The target is restriction endonuclease subunit S from Methanocorpusculaceae, possibly a single domain of it: MKKIPETKTLDDLVLHKKQGASSFYLKEGTEPVKVIRHKAVTADGKLLLEEVDEEHIKKLERTERNLLKTGDILVSLRLNFKVVLIPEELNGATFTGDFIALTVDQTKIHPELLKTYLNQPAVIRYMEAQAGGAIAKSYSKEALLRLPVTVPDKQTQDKLLAAVRKIEEHRKLAEQETAKLKELEEHLLLETLGGSP

The starting nanobody, numbered sequentially along its chain: QVQLQESGGGLVQAGGSLRLTCALSERVRGAKALGWFRQPPGKEREFVASLIPASGLTHYTDSVKGRFTISRDNAENTLYLQMNSLKTEDTAVYYCAAAVGFFPLAAGEYDYWGQGTQVTVSS

A model of the two together, with the target as the first chain:
Amino acid sequence: MKKIPETKTLDDLVLHKKQGASSFYLKEGTEPVKVIRHKAVTADGKLLLEEVDEEHIKKLERTERNLLKTGDILVSLRLNFKVVLIPEELNGATFTGDFIALTVDQTKIHPELLKTYLNQPAVIRYMEAQAGGAIAKSYSKEALLRLPVTVPDKQTQDKLLAAVRKIEEHRKLAEQETAKLKELEEHLLLETLGGSP
Amino acid sequence: QVQLQESGGGLVQAGGSLRLTCALSERVRGAKALGWFRQPPGKEREFVASLIPASGLTHYTDSVKGRFTISRDNAENTLYLQMNSLKTEDTAVYYCAAAVGFFPLAAGEYDYWGQGTQVTVSS
Repeated sequence: MKKIPETKTLDDLVLHKKQGASSFYLKEGTEPVKVIRHKAVTADGKLLLEEVDEEHIKKLERTERNLLKTGDILVSLRLNFKVVLIPEELNGATFTGDFIALTVDQTKIHPELLKTYLNQPAVIRYMEAQAGGAIAKSYSKEALLRLPVTVPDKQTQDKLLAAVRKIEEHRKLAEQETAKLKELEEHLLLETLGGSP
Repeated sequence: QVQLQESGGGLVQAGGSLRLTCALSERVRGAKALGWFRQPPGKEREFVASLIPASGLTHYTDSVKGRFTISRDNAENTLYLQMNSLKTEDTAVYYCAAAVGFFPLAAGEYDYWGQGTQVTVSS
């Protein structure tokens, strides 16, 4: 009998929950490491590799299970709710205590699908509504880990992932076309109306 | 046809407690979110609390945190709002609601509504 997809929590789909490095470990050390801070993560969940810091931290041997791996999901618990997928270039990086890193159980769900789900406007709005603090907002780790996730079978996940990637490709092309039209409009108006003596 | 029916409202002194009950029909058994809203006299309906049945995740408006508890009894298909340490500003008509969409926040995102039950908190 074919099983109906089961609803799980985010916590049920995660193998490891990694804590960010304390400010003490991020200074006065000898071990070179890349460090992800808020500035490297955009509001729409993209990593800006050029904004990732390189630092020397204290001995990594005690912290190596807190280092990021390719496919980890990094989630901000302070300021803004942000979710980013860790690329191969940042394998072995660390991150500040403003974040939690989640190692996804890939036998259950594709990390890219999970990251894309967590970045849906409805999910972001829901997490933002639960934030504490008016200025220095903080987000509950418990609320994050208890978010419901319905997990379809592997075939359905593969099809959904392919569709999501295709939609993203089309969206990027449309954005590029819109940007070119805006640039053309600006050029025409400034050349005509912007005047030079 | 009634899909949600509130009961348990009434008059209570400030500092008192009251438990609201919402009977849920089979039609709303698959709801993605359940909630309580209230409409104070002369004001618009406002969010009080929500529960996501799939995970038990709850959310409360700031003014009721620590005083109100939303809960559900699956066997009885019933939603509760336990209201403790009641204040005069809690006076309102309370509504239970259910949503078929994901992660609703505003009243307009809820699809099924009860008739409401009056809660009056006297000083």

All structures and binding changes here are computed predictions, not measurements.

## Trial 1: Ser55 and Leu105

With glycine in place of Ser55 and tyrosine in place of Leu105, the nanobody is predicted to bind far less avidly than the starting design. Ser55, in CDR2, hydrogen-bonds to the backbone of target Arg146, while Leu105, in CDR3, lies against target Arg125, Tyr126 and Ala129. Glycine gives up the hydroxyl and tyrosine may crowd that helix, but the variant has no reliable placement to show which matters.

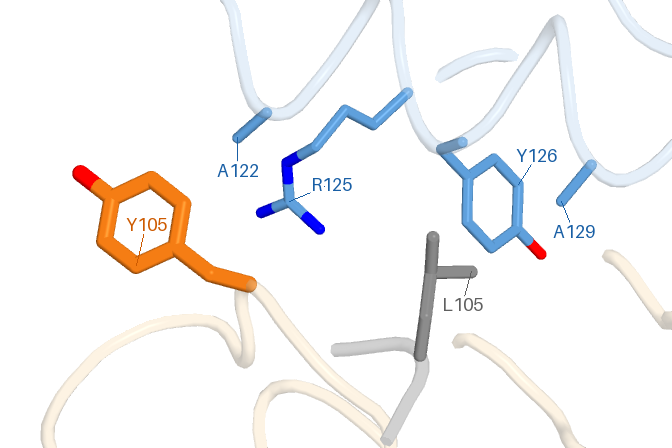
Tyrosine in place of Leu105, overlaid on the earlier pose near target Arg125, Tyr126 and Ala129, with the old side chain gray, the new orange and target residues blue. Dashes in these pictures mark polar contacts in a single prediction; some don't hold up in repeat predictions, and the text doesn't count them.

## Trial 2: Ile52, Leu57 and Glu109

Valine in place of Ile52, phenylalanine in place of Leu57 and aspartate in place of Glu109 sharply reduce predicted binding. Ile52 rests on target Tyr126 and Pro148, Leu57 fits among target Tyr126, Ala143, Arg146 and Leu147, and Glu109 forms a salt bridge with target Arg125. The chemistry is conserved but the sizes change, which may explain why no convincing complex forms.

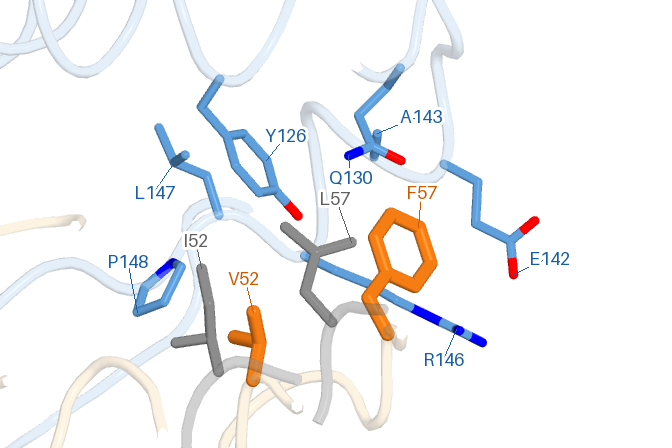
Phenylalanine in place of Leu57 and valine in place of Ile52, near target Tyr126, Arg146 and Pro148.

## Trial 3: Ile52 and Pro104

Methionine in place of Ile52 with leucine in place of Pro104 is computed to be highly detrimental to binding, leaving no dependable pose. Methionine is floppier than the branched isoleucine against target Tyr126 and Pro148. Pro104 only grazes Tyr126, so any cost there may lie in the shape of CDR3.

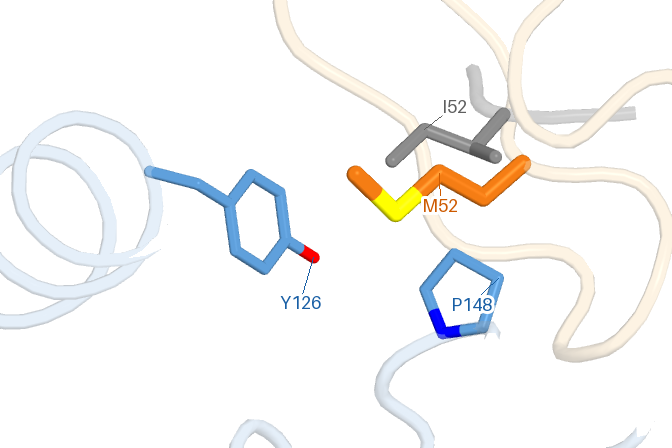
Methionine in place of Ile52, beside target Tyr126 and Pro148.

## Trial 4: Phe103 and Glu109

With leucine in place of Phe103 and serine in place of Glu109, recognition of the target is expected to deteriorate badly. The Phe103 ring sits in a hydrophobic patch formed by target Ala122, Val123, Tyr126, Leu147 and Pro148. Leucine would fill it less completely, and serine cannot form the salt bridge to target Arg125. Either loss could explain the uncertain docking.

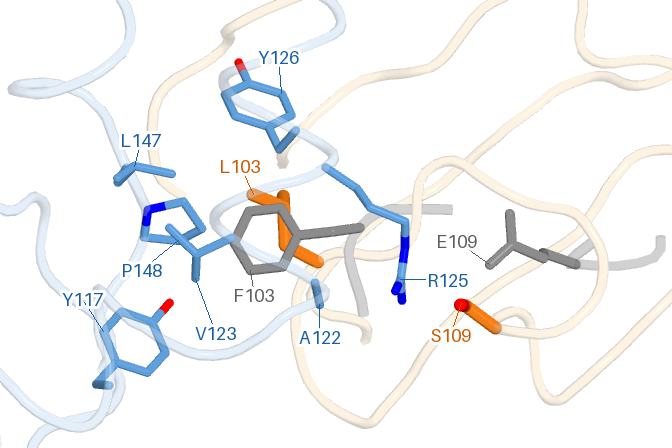
Leucine in place of Phe103 and serine in place of Glu109, near target Val123, Arg125 and Tyr126.

## Trial 5: Ala54 and Leu57

The mutant with threonine in place of Ala54 and tyrosine in place of Leu57 should, by prediction, bind far less avidly than the best design so far, still the original. It finds no settled position. Ala54 touches target Thr7, and both edits add bulk and a hydroxyl where the existing fit may leave little room.

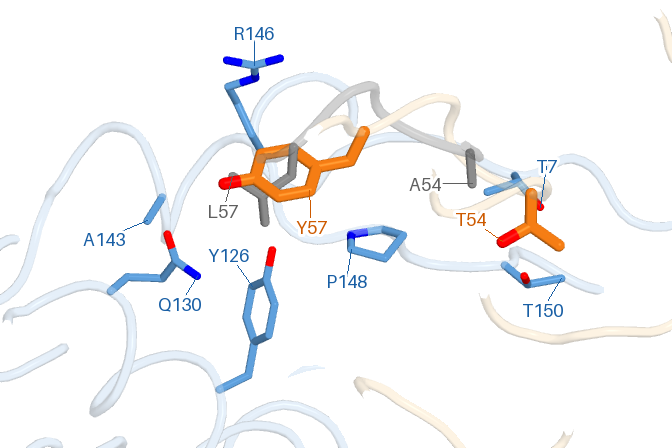
Tyrosine in place of Leu57 and threonine in place of Ala54, near target Thr7, Tyr126 and Arg146.

## Trial 6: Ile52, Ser55 and Gly56

Phenylalanine in place of Ile52, alanine in place of Ser55 and alanine in place of Gly56 greatly reduce modelled binding. Together they put a large ring by target Tyr126, remove the hydroxyl that bonds to target Arg146, and restrict the CDR2 backbone. Without a trustworthy pose, these effects cannot be separated.

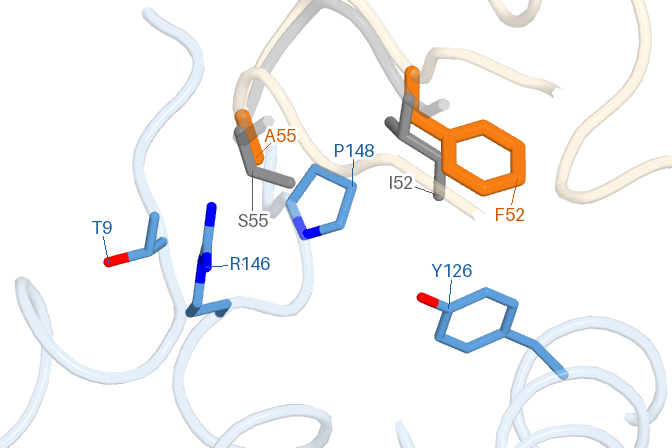
Alanine in place of Ser55 and phenylalanine in place of Ile52, near target Tyr126, Arg146 and Pro148.

## Trial 7: Ala33, Ala54 and Val100

Leucine in place of Ala33, serine in place of Ala54 and arginine in place of Val100 are together detrimental to predicted binding. Positions 33, in CDR1, and 100, in CDR3, make no lasting target contact before or after, while Ser54 only brushes target Thr7 and Pro148.

The nanobody's Ile52 and Leu105 lose target Tyr126, and Ser55 shifts its packing from target Pro148 to Arg146. New contacts, His59 with target Tyr126 and Phe102 with target Thr7, apparently do not compensate.

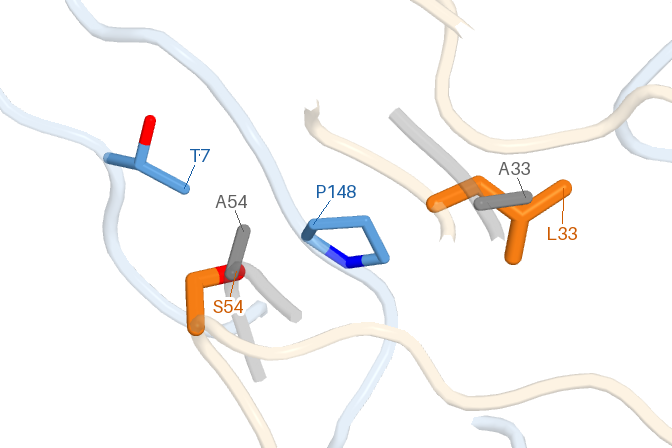
Serine in place of Ala54 and leucine in place of Ala33, with target Thr7 and Pro148.

## Trial 8: Leu57, Thr58 and Leu105

Given isoleucine in place of Leu57, proline in place of Thr58 and arginine in place of Leu105, modelled recognition deteriorates severely, and no credible pose emerges. Isoleucine moves the branch point within Leu57's niche. Proline could distort the backbone at Thr58, which skims target Tyr126 and Gln130, and arginine brings a like charge toward target Arg125.

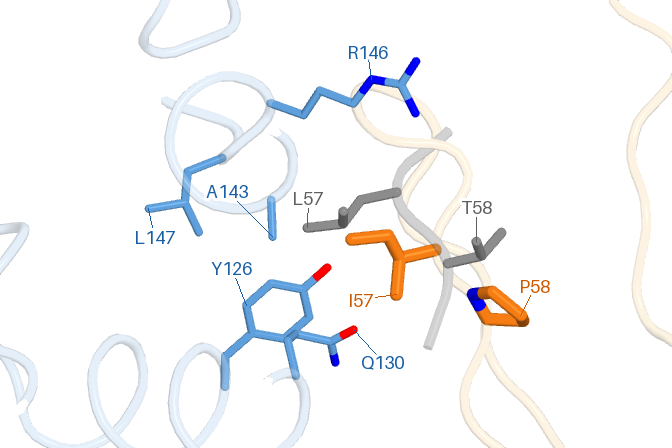
Isoleucine in place of Leu57 and proline in place of Thr58, near target Tyr126, Gln130 and Arg146.

## Trial 9: Ala54 and Glu109

The mutant with valine in place of Ala54 and tyrosine in place of Glu109 is expected to bind much less avidly than the best design so far. Its placement is unresolved, but valine may crowd target Thr7, and tyrosine leaves target Arg125 without its acidic partner.

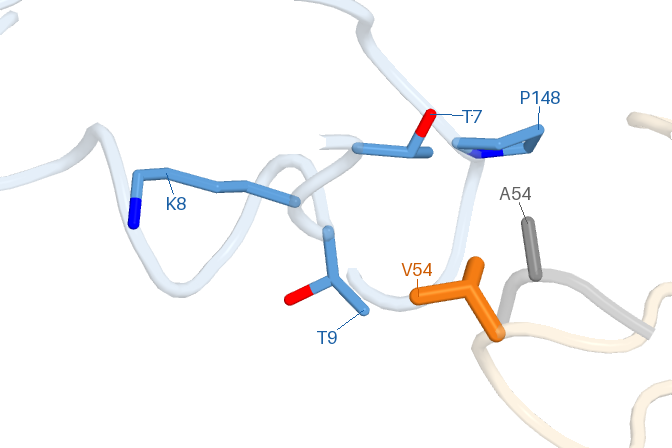
Valine in place of Ala54, near target Thr7, Thr9 and Pro148.

## Trial 10: Val100 and Leu105

Arginine in place of Val100 with methionine in place of Leu105 improves predicted binding, and both edits are carried forward. Arg100 has no persistent target contact, and Met105 touches target Arg125 and Ala129 only lightly, less than leucine did.

Elsewhere, the backbone of the nanobody's Thr58 gains a hydrogen bond to target Gln130, Phe102 takes over from Ala54 against target Thr7, and Ser55 leans on target Arg146 instead of Pro148. Flexible methionine may let the loops reseat. However, the Phe102 and Ser55 shifts also accompanied Arg100 in trial 7, so neither edit can take sole credit.

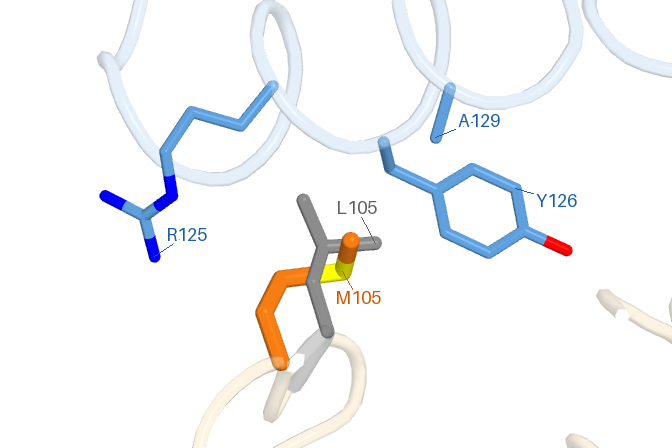
Methionine in place of Leu105, beside target Arg125, Tyr126 and Ala129.

## Trial 11: Ser55 and Phe103

On this new background, asparagine in place of Ser55 with aspartate in place of Phe103 is highly detrimental to computed binding, and docking becomes unreliable. Aspartate would bury a charge in the hydrophobic patch around target Val123 and Leu147, the likelier problem. Asparagine may also upset the hydrogen bonding to target Arg146.

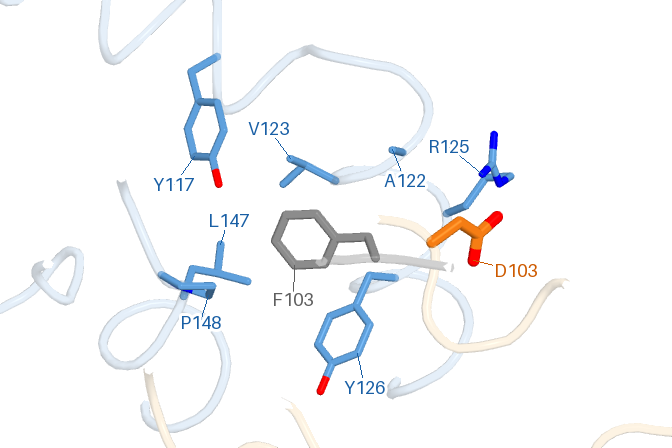
Aspartate in place of Phe103, overlaid on the earlier pose near target Val123, Tyr126 and Leu147.

## Trial 12: Gly56, Leu57 and Phe103

With tyrosine in place of Gly56, glutamine in place of Leu57 and methionine in place of Phe103, recognition is predicted to deteriorate steeply. No clear binding mode survives. Both hydrophobic residues flanking target Tyr126 change at once, one turning polar and the other losing its ring, while tyrosine adds bulk near target Arg146.

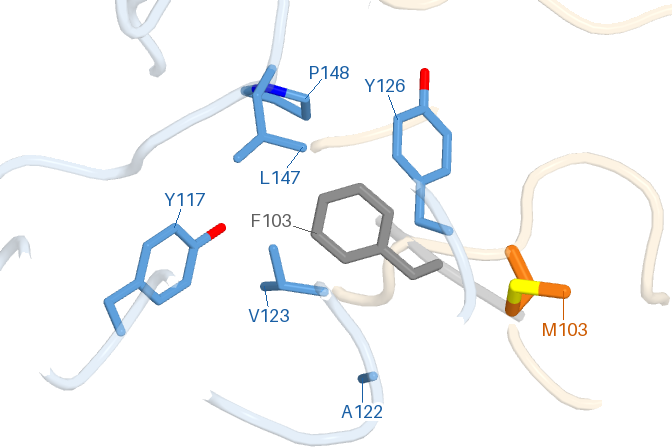
Methionine in place of Phe103, among target Val123, Tyr126, Leu147 and Pro148.

## Trial 13: Ala33 and Gly108

The mutant with glutamine in place of Ala33 and serine in place of Gly108 is expected to bind about as well as the best design so far, and is not kept. Neither original residue holds onto the target. Gln33 just reaches target Tyr126 and Ser108, in CDR3, stays clear, consistent with both being peripheral.

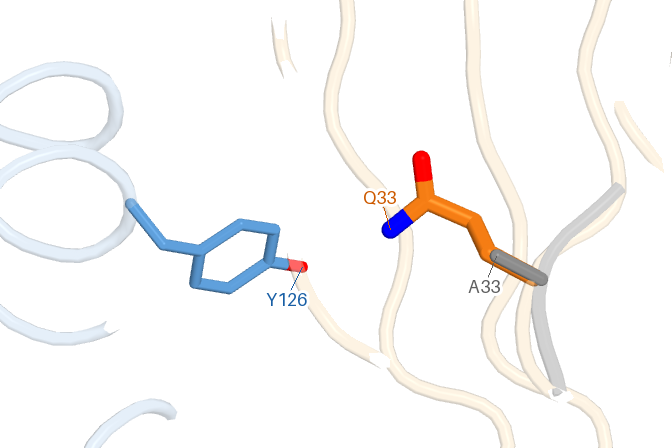
Glutamine in place of Ala33, near target Tyr126.

## Trial 14: Ser55 and Gly108

Glycine in place of Ser55 with glutamate in place of Gly108 does essentially nothing to predicted binding, and neither is retained. Gly55 gives up serine's hydrogen bonds, only grazing target Thr9 and Arg146, and Glu108 makes no regular contact. Those bonds therefore seem dispensable here. That casts suspicion on Tyr105 in trial 1, although the background differs.

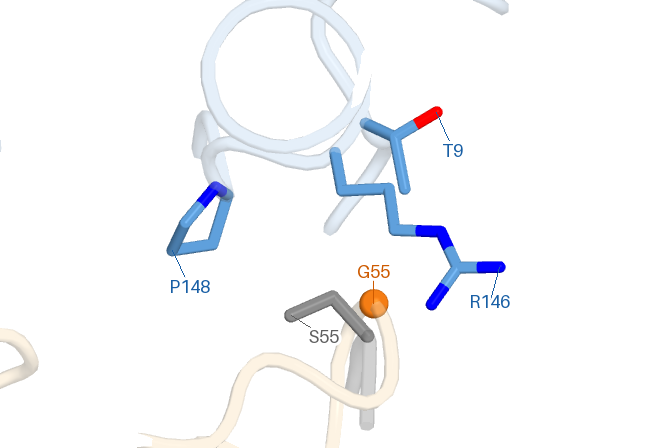
Glycine in place of Ser55, near target Thr9, Arg146 and Pro148.

## Trial 15: Ser55 and Met105

For modelled binding, glutamate in place of Ser55 with isoleucine in place of Met105 is very detrimental, and the complex is poorly defined. Glutamate might seem to suit target Arg146, but serine bonds to that residue's backbone, where a long acid may not fit. Branched isoleucine may also sit awkwardly against the target helix at Ala129.

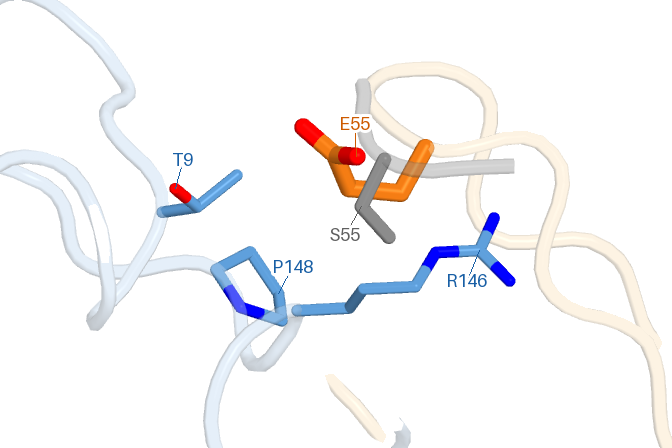
Glutamate in place of Ser55, near target Thr9, Arg146 and Pro148.

## Trial 16: Leu57, Phe102 and Glu109

With methionine in place of Leu57, tyrosine in place of Phe102 and aspartate in place of Glu109, computed recognition deteriorates greatly, with no firm pose. Glu109 now has only slight contact with target Arg125. The cause may therefore lie more in losing leucine's shape, or in adding a hydroxyl where Phe102 meets target Thr7 and Pro148.

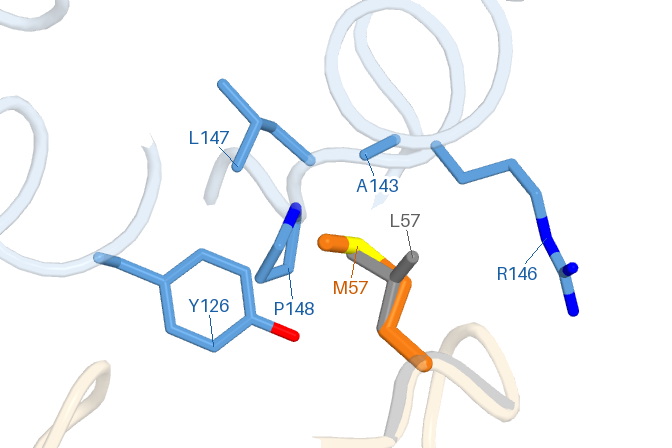
Methionine in place of Leu57, overlaid on the earlier pose near target Tyr126, Ala143 and Arg146.

## Trial 17: Ala33, Gly101 and Pro104

The mutant with glutamine in place of Ala33, leucine in place of Gly101 and alanine in place of Pro104 is predicted to bind more avidly than the best design so far, and replaces it. None of these positions contacts the target consistently, before or after. Yet Phe103 now reaches target Tyr117, Met105 settles on target Ala129 and Ala54 regains target Thr7, while Ile52 loses target Tyr126.

Gln33 brought no gain in trial 13, so the glycine and proline replacements may be reshaping CDR3, though no variant isolates them.

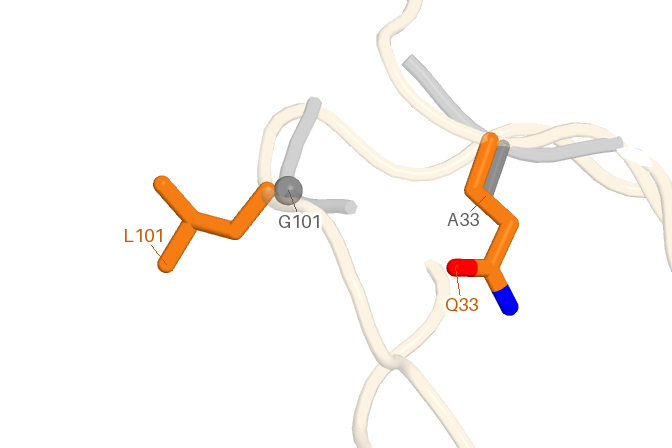
Glutamine in place of Ala33 and leucine in place of Gly101, with no target residue close enough to draw.

## The resulting design

The best design overall comes from trial 17 and carries Gln33, Arg100, Leu101, Ala104 and Met105: QVQLQESGGGLVQAGGSLRLTCALSERVRGAKQLGWFRQPPGKEREFVASLIPASGLTHYTDSVKGRFTISRDNAENTLYLQMNSLKTEDTAVYYCAAARLFFAMAAGEYDYWGQGTQVTVSS

Its predicted binding is far better than that of the start, though the modelled interface is only moderately certain.

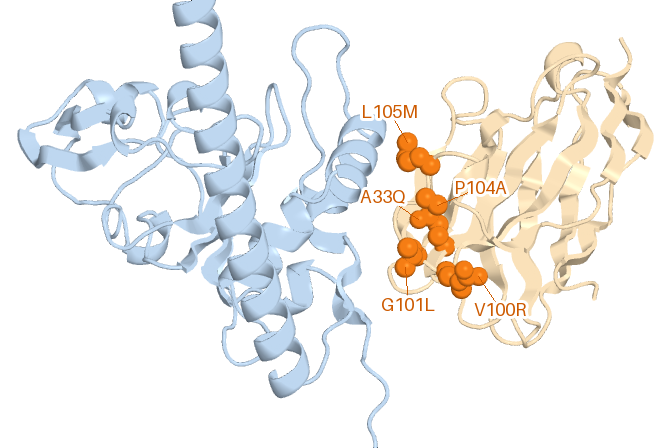
The final complex, with the target pale blue, the nanobody pale orange and the changed side chains as orange spheres.

The predictions favor a hydrophobic grip around target Tyr126 and Pro148. The nanobody's aromatic Phe103 fills the patch extending to target Tyr117, Val123 and Leu147, while Leu57 lies between target Tyr126, Ala143 and Arg146. Ile52 and Phe102 cover target Pro148, and His59 and a flexible Met105 meet target Ala129. At the edges, they favor small residues, Ala54 by target Thr7 and serine or glycine at 55, with Glu109 long enough to pair with target Arg125.

They argue against replacing Ile52, Leu57, Phe103 or Glu109, and against added bulk or charge at 54 to 56 or 105, with the caveat that every such edit came alongside others. The modelled gains come from retaining that core and adjusting the CDR3 residues around it.